The target was a bacterial protein annotated as containing a predicted pPIWI-associating nuclease group 2 domain: MDDKNRMLRRKIVVAVQATDYQDTQAWSDLDLLSTSTQIDTVETFENEIRFEGDQFQGPLTWYVVLRYGMNTDDPLETSESFPGTFHGRVVDSEPVIDDMTVDTSSFHGEIADHDASDF

The starting binder was an antibody Fv: VH: QVQLVQSGAEVKKPGASVKVSCKASGYIFDWFSIHWVRQAPGQGLEWMGRISSEGGRTKYAPRLQDRVTMTRDTSTSTVYMELSSLRSEDTAVYYCARYRPAEGFDYWGQGTTVTVSS VL: DVVMTQSPLSLPVTLGQPASISCKSSQSLLRSNGNNKLHWFQQRPGQSPRRLIYKASNRASGVPDRFSGSGSGTDFTLKISRVEAEDVGVYYCMQSFEYPYTFGQGTRLEIK

The two are predicted to dock like this:
């Protein structure tokens, strides 16, 4: 394992944690899941980061809080997690995160599995 | 070098559809969303929607939601915007633009003029 | 939808003099992390828009340092310290705080 890449991997993890998540493609998909979606945290996997020249990409896991009916008598709040990716480039030896994505297909499949047409 | 090259001008009749292409080069196509913005003659800019890099998920401006469809083809690095049920007020220059969340729209296509006339 | 209001809509400027363009939003564009989701674009006659300023105050690569942006929340300003002939065009602010993204009406800058 290349020790030079170990430091860069750590810098990338820090940059991911500092990203404005609401300004990413992932937010567009997460915001659709509830009336007041909150991103709790992201988990990164630094050993799975891949490099191609000055560019990089890697996996992450989104941990979110989904909220429904917050202005009602019966608000609902649930925690969910979804896989995703990030990618970016190295500029002057510092990583820059360009975008982040999320795969919410498990949520849609889970919601869509139930059919209440027994009546 | 990042480039977004759009298809040529179109003249359409009311009620028809138009499909504008935007071919990307010089970057990893699947890493960035593409947005569409239009500009009616002598008017300002109107955001129409975007298509994400992964999964092809779309978000459309509510005003256009029932008439606009955006698609992408990874094998040709091309995004398409189709607008149906055209009206004279859809006469505009249509731009595609690459979106970089931290820095906004960093590259724009050259524009495609669509003229809707009876 | 977030309404973006620019003033003035027409801005005749003497060559070499400063110019200032105001952009006001109908709601705050300030994220909890301190970023204002407000951007400025320039459109020269017959050309596509070009990015000038992102996140209120950050000058895009290749943009001359005579362009600067300031403001926070709902009130934003684009300044050109010394207008040059190549600055003729229409200037737009845009918010990316929430969908649909919306633009100001545009400010047409002309040399008088």
């Amino acid at each position: 394992m290349d020790d030079k890449n170990r430091m860069l991997r750590r810098k990338i993890v820090v940059a991911v944690q500092a990203t404005d998540y609401q300004d990413t493609q992932a937010w567009s998909d997460l915001d659709l899941l509830s009336t007041s979606t909150q991103i709790d945290t992201v988990e990164t996997f630094e050993n799975e980061i891949r490099f191609e020249g000055d560019q990089f990409q890697g996996p992450l896991t989104w941990y979110v809080v989904l909220r429904y009916g917050m202005n009602t008598d019966d608000p609902l709040e649930t925690s969910e997690s979804f896989p995703g990716t990030f990618h970016g480039r190295v500029v002057d030896s510092e990583p820059v995160i360009d975008d982040m994505t999320v795969d919410t297909s498990s949520f849609h499949g889970e919601i869509a599995d139930h059919d209440a047409s027994d009546f | 070098q990042v480039q977004l090259v759009q298809s040529g001008a179109e003249v359409k009749k009311p009620g028809a559809s138009v499909k504008v292409s935007c071919k990307a080069s010089g970057y990893i196509f699947d890493w960035f969303s593409i947005h569409w913005v239009r500009q009616a003659p002598g008017q300002g800019l109107e955001w129409m929607g975007r298509i994400s890099s992964e999964g092809g998920r779309t978000k459309y401006a509510p005003r256009l939601q029932d008439r606009v469809t955006m698609t992408r083809d990874t094998s040709t690095s091309t995004v398409y915007m189709e607008l149906s049920s055209l009206r004279s007020e859809d006469t505009a220059v249509y731009y595609c633009a690459r979106y970089r969340p931290a820095e906004g729209f960093d590259y724009w296509g050259q524009g495609t003029t669509v003229t809707v006339s009876s | 939808d977030v309404v973006m209001t620019q003033s003035p809509l027409s801005l005749p400027v003497t060559l070499g003099q400063p110019a200032s363009i105001s952009c006001k939003s109908s709601q705050s564009l300030l994220r909890s992390n301190g970023n204002n989701k407000l951007h400025w674009f320039q459109q020269r006659p017959g050309q596509s828009p070009r990015r000038l300023i992102y996140k209120a105050s950050n000058r895009a690569s290749g943009v001359p340092d005579r362009f600067s942006g300031s403001g926070s929340g709902t009130d934003f300003t684009l300044k050109i310290s010394r207008v040059e002939a190549e600055d003729v065009g229409v200037y737009y602010c845009m918010q990316s705080f929430e969908y649909p993204y919306t633009f100001g009406q545009g400010t047409r800058l002309e040399i008088k």

The site combined a loop and helical stretch, including target D20, D23, Q25, S28 and D29, with strands bearing target H87, R89 and D98. It was polar and largely acidic. Residues are numbered sequentially along each chain, without an antibody numbering scheme. Nothing was measured in the laboratory, and all structures and effects on binding were computed.

The first design changed heavy-chain S to T at position 53 and light-chain Y to I at position 99. Predicted engagement of the target intensified greatly. The starting antibody could not be placed reliably, whereas heavy-chain T53, in CDR-H2, now made a backbone hydrogen bond to target Q25. Light-chain I99, in CDR-L3, had no lasting contact. Threonine's branched side chain may have steadied its loop, but either mutation could have been responsible. This design became the reference, the best so far and the basis for further mutations.

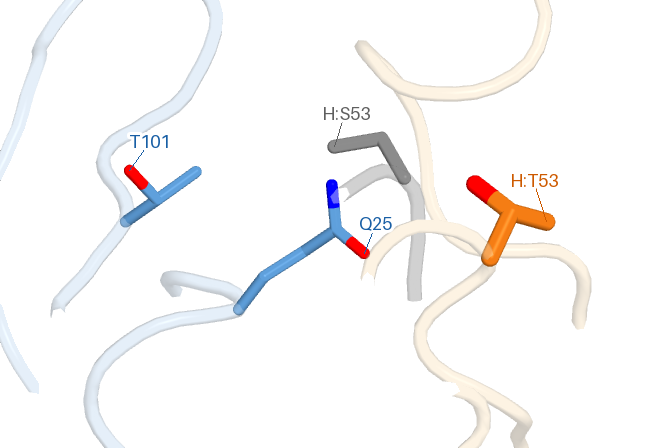
Heavy-chain S to T at position 53, with the old side chain gray, the new one orange, and target Q25 and T101 blue. Dashes in these pictures mark polar contacts in a single prediction; the text goes by what most predictions agree on, which may be fewer bonds.

The next design changed heavy-chain F to H at position 32 and Y to Q at position 99. Once these were in the sequence, predicted affinity was much lower. Histidine still lay against target D98, and glutamine, like tyrosine, only grazed target D23. Contacts even appeared elsewhere, including a hydrogen bond from light-chain R31 to target Q22, so the contacts did not explain the loss. The reference was kept.

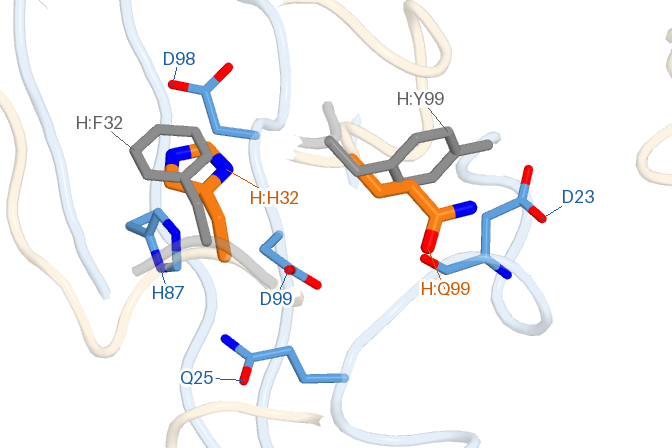
Heavy-chain F to H at position 32 and Y to Q at position 99, with target D23, H87 and D98.

With heavy-chain P to K at position 101 and light-chain S to K at position 96, the modelled complex seemed far more loosely bound. The proline had rested against target D23 and D99, and the serial contact at light-chain position 96 had been a faint one with target D23. The variant had no dependable pose. Lysines might seem suited to these acids, but perhaps lacked room. Neither was retained.

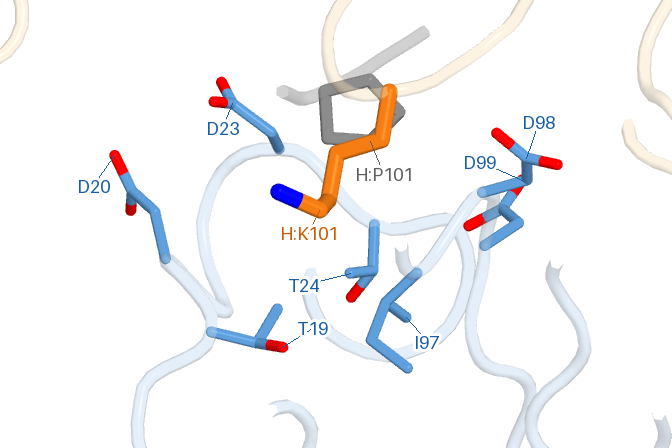
Heavy-chain P to K at position 101, near target D23, D98 and D99.

Given heavy-chain S to T at position 33 and E to Y at position 103, expected binding was greatly diminished. In the reference, the serine lay against target Q25 and the glutamate formed a salt bridge with target R89. The variant could not be placed with confidence. Losing that charge pair was a plausible cause, although the threonine's effect could not be separated. Both mutations were dropped.

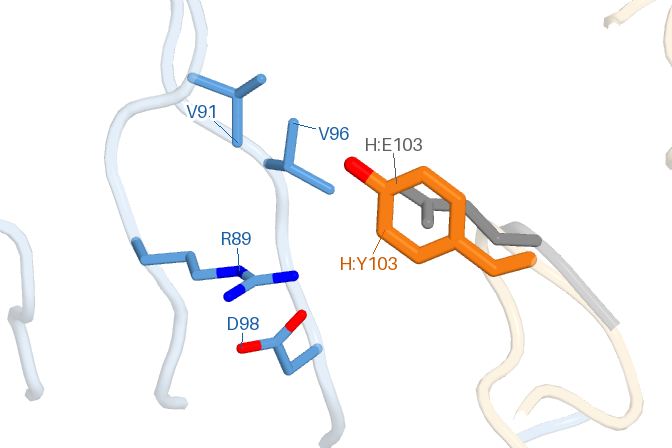
Heavy-chain E to Y at position 103, near target R89, V96 and D98.

For the design with heavy-chain R to G at position 50 and light-chain S to T at position 96, predicted affinity fell sharply. The arginine had hydrogen-bonded to target S28, and the serine had brushed target D23. No reliable pose emerged. Glycine may have left a gap or loosened CDR-H2, though it was not tested alone. The reference stood.

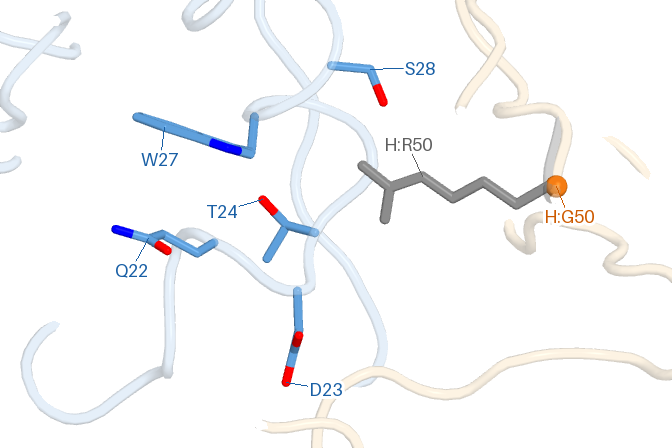
Heavy-chain R to G at position 50, overlaid on the reference pose with target D23, W27 and S28.

In simulations, the design with heavy-chain R to L at position 50 and E to V at position 103 bound far less favorably than the reference. Its placement was uncertain. Hydrocarbon side chains could supply neither the hydrogen bond to target S28 nor the salt bridge to target R89, and probably suited this polar surface poorly. It was set aside.

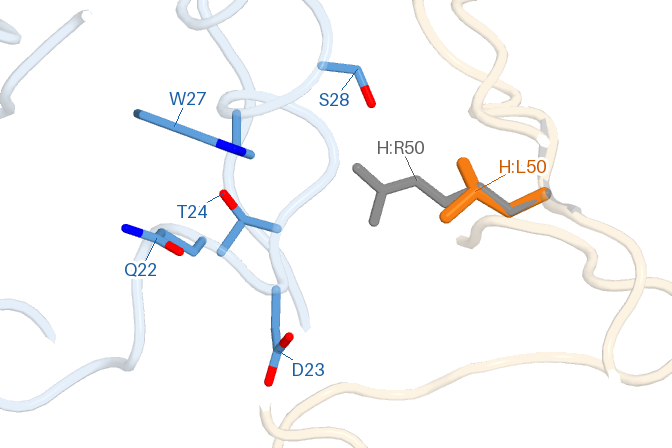
Heavy-chain R to L at position 50, overlaid on the reference pose with target T24, W27 and S28.

Another design changed heavy-chain P to A at position 101. Predicted engagement intensified. Alanine stayed against target D23, gave up the contact with target D99, and formed a backbone-to-backbone hydrogen bond with target D98. Unlike proline, it has a backbone NH and more freedom to bend, which may have let CDR-H3 meet that strand. Light-chain N33 and N35 gained hydrogen bonds to target D20, and light-chain K37 settled against it as light-chain R31 withdrew. Hydrogen bonds from heavy-chain W31 to target Q25 and heavy-chain R50 to target S28 were lost, so neither appeared indispensable. This became the reference.

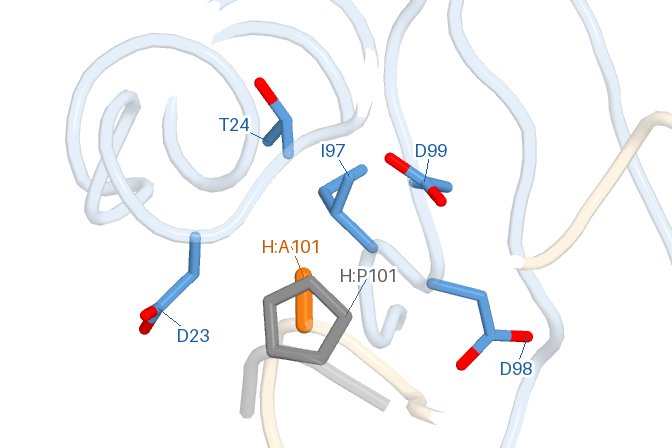
Heavy-chain P to A at position 101, near target D23, D98 and D99.

Once heavy-chain F to Y at position 32 and light-chain K to R at position 37 were introduced, computed affinity was much lower. Locally both looked sound: tyrosine added a hydrogen bond to target D98, and arginine kept the salt bridges to target D20 and D23. However, heavy-chain S52 lost its hydrogen bond to target S28, as did light-chain N35 to target D20. The larger side chains may have shifted the fit. Neither was carried forward.

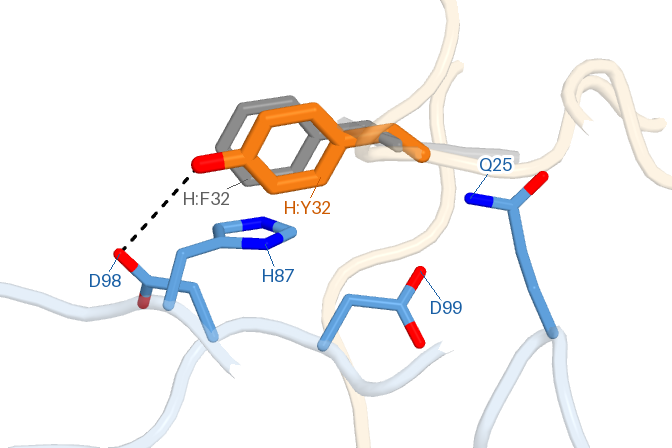
Heavy-chain F to Y at position 32, near target H87 and D98.

With heavy-chain S to N at position 52 and A to S at position 102, the modelled complex seemed more tightly bound. Position 52 remained against target Q25 but exchanged its hydrogen bond to target S28 for one to the Q25 backbone. Heavy-chain R50 regained target S28, and light-chain R31 met target Q22. Position 102 went from grazing target V96 and I97 to having no persistent contact. The contacts pointed toward the asparagine, but no variant isolated it. Both mutations entered the reference.

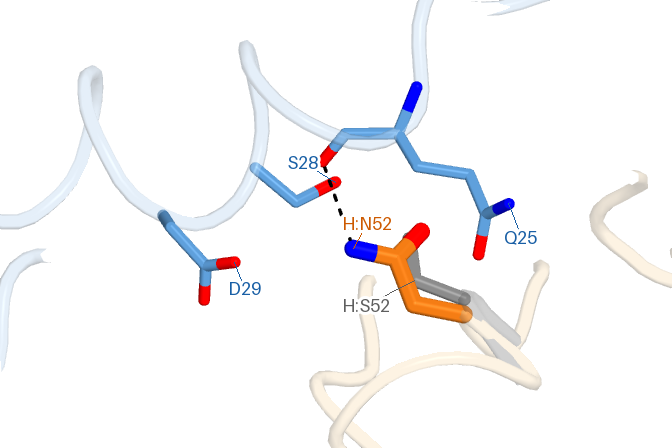
Heavy-chain S to N at position 52, near target Q25, S28 and D29.

Given heavy-chain Y to A at position 99 and light-chain N to R at position 35, expected binding was greatly diminished. The tyrosine had by now been resting on target D23 and hydrogen-bonding to it, and alanine did neither. Arginine replaced the asparagine's contacts with target D20 by a hydrogen bond to the target A18 backbone. Light-chain K55 gained a salt bridge to target D23, but contacts with target S28 and Q22 were lost. A poorer fit around the two aspartates probably contributed. The reference was unchanged.

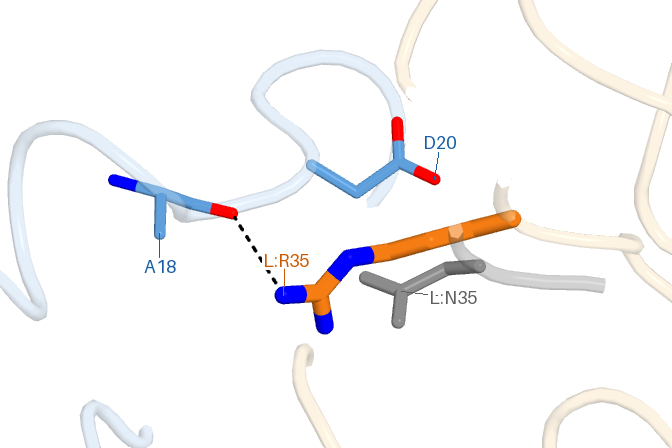
Light-chain N to R at position 35, near target A18 and D20.

For the design with heavy-chain N to L at position 52 and A to W at position 101, predicted affinity fell steeply. No trustworthy pose remained. Leucine's side chain could not hydrogen-bond to the target Q25 backbone, and tryptophan, like lysine earlier, may have been too large where alanine met target D23 and D98. Both were discarded.

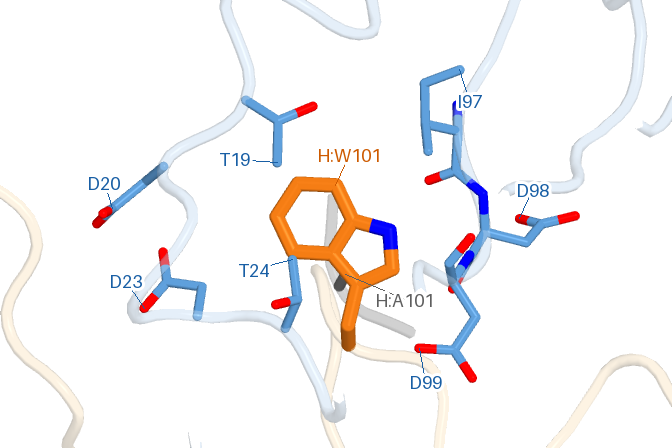
Heavy-chain A to W at position 101, near target D23, D98 and D99.

In simulations, the design with light-chain N to K at position 35 and K to D at position 37 bound far less favorably. The new lysine lost the asparagine's hold on target D20. The aspartate removed the salt bridges to target D20 and D23 and put a negative charge beside D23, which probably repelled it. New bonds from heavy-chain N52 to target S28 and D29, and from light-chain K55 to target D23, apparently did not compensate. The reference was kept.

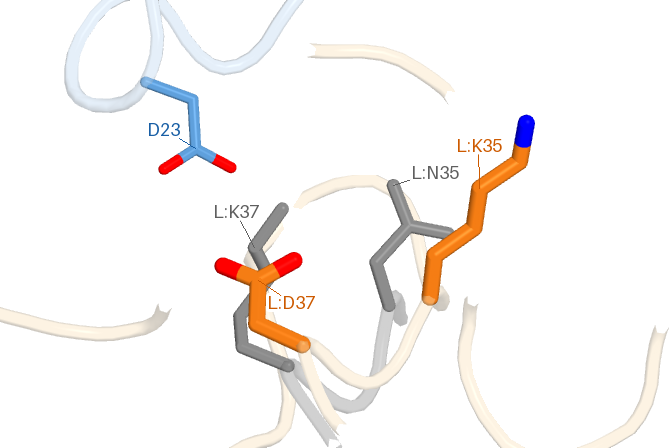
Light-chain N to K at position 35 and K to D at position 37 near target D23, with the reference overlaid on the new pose.

A further design changed N to H at both heavy-chain position 52 and light-chain position 35. Predicted engagement waned. The histidines preserved the asparagines' hydrogen bonds and packing, with target Q25 and D20 respectively, so the contacts offered no explanation. Neither was adopted.

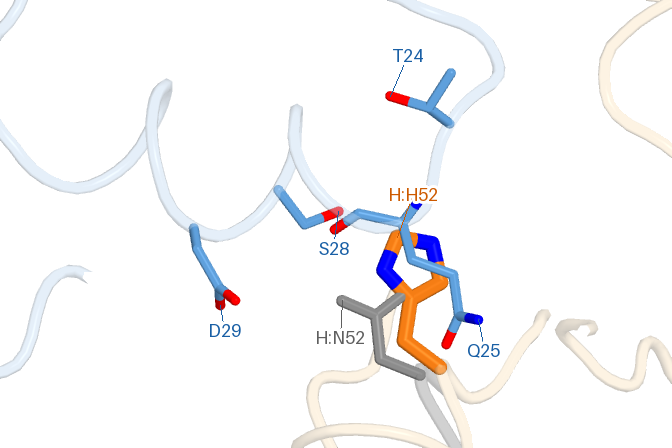
Heavy-chain N to H at position 52, near target Q25, S28 and D29.

Once heavy-chain N to Q at position 52 and light-chain R to S at position 31 were in place, computed affinity was lower. Glutamine still touched target Q25 but lost the bond to its backbone, perhaps because it was one methylene too long. Serine traded the arginine's contact with target Q22 for a hydrogen bond to target D20, and light-chain N33 gained one to the target T19 backbone. Either mutation could have carried the cost, and the reference stood.

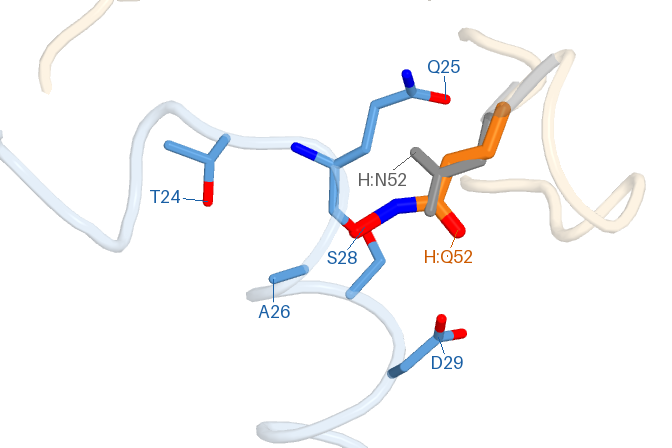
Heavy-chain N to Q at position 52, near target Q25, S28 and D29.

The best design combined heavy-chain S to N at position 52, S to T at position 53, P to A at position 101 and A to S at position 102 with light-chain Y to I at position 99. It was predicted to bind far better than the start, with moderate confidence in its interface.

Its sequence was: VH: QVQLVQSGAEVKKPGASVKVSCKASGYIFDWFSIHWVRQAPGQGLEWMGRINTEGGRTKYAPRLQDRVTMTRDTSTSTVYMELSSLRSEDTAVYYCARYRASEGFDYWGQGTTVTVSS VL: DVVMTQSPLSLPVTLGQPASISCKSSQSLLRSNGNNKLHWFQQRPGQSPRRLIYKASNRASGVPDRFSGSGSGTDFTLKISRVEAEDVGVYYCMQSFEIPYTFGQGTRLEIK

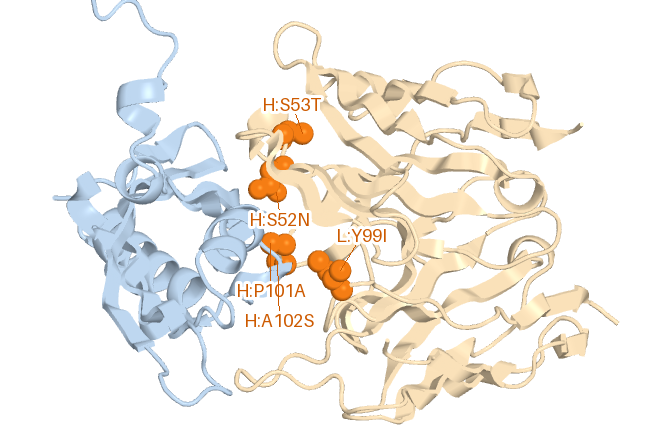
The whole final complex, with the target pale blue, the binder pale orange and the side chains changed from the start as orange spheres.

The predictions favored polar partners fitted closely to the target's charges. Target D20 and D23 were held by light-chain asparagines at 33 and 35, light-chain lysine at 37 and heavy-chain tyrosine at 99. Along the strands, heavy-chain R100 paired with target D98 and heavy-chain E103 with target R89, while heavy-chain W31 and F32 supplied aromatic packing. A small residue with a free backbone NH suited heavy-chain position 101, the only preference tested alone. On the helix, target Q25 was met by the short amide of heavy-chain N52 and a backbone hydrogen bond at heavy-chain T53, and target S28, D29 and D31 by basic heavy-chain R50, R57 and K59.

The predictions disfavored bulk at heavy-chain 101, an acid at light-chain 37, and removal of the polar groups at heavy-chain 50, 52 and 99 or the charge at 103. Even conservative replacements of heavy-chain F32 and N52 fared poorly. These cautions all came from paired mutations, and several of those designs showed that added contacts did not ensure better predicted binding.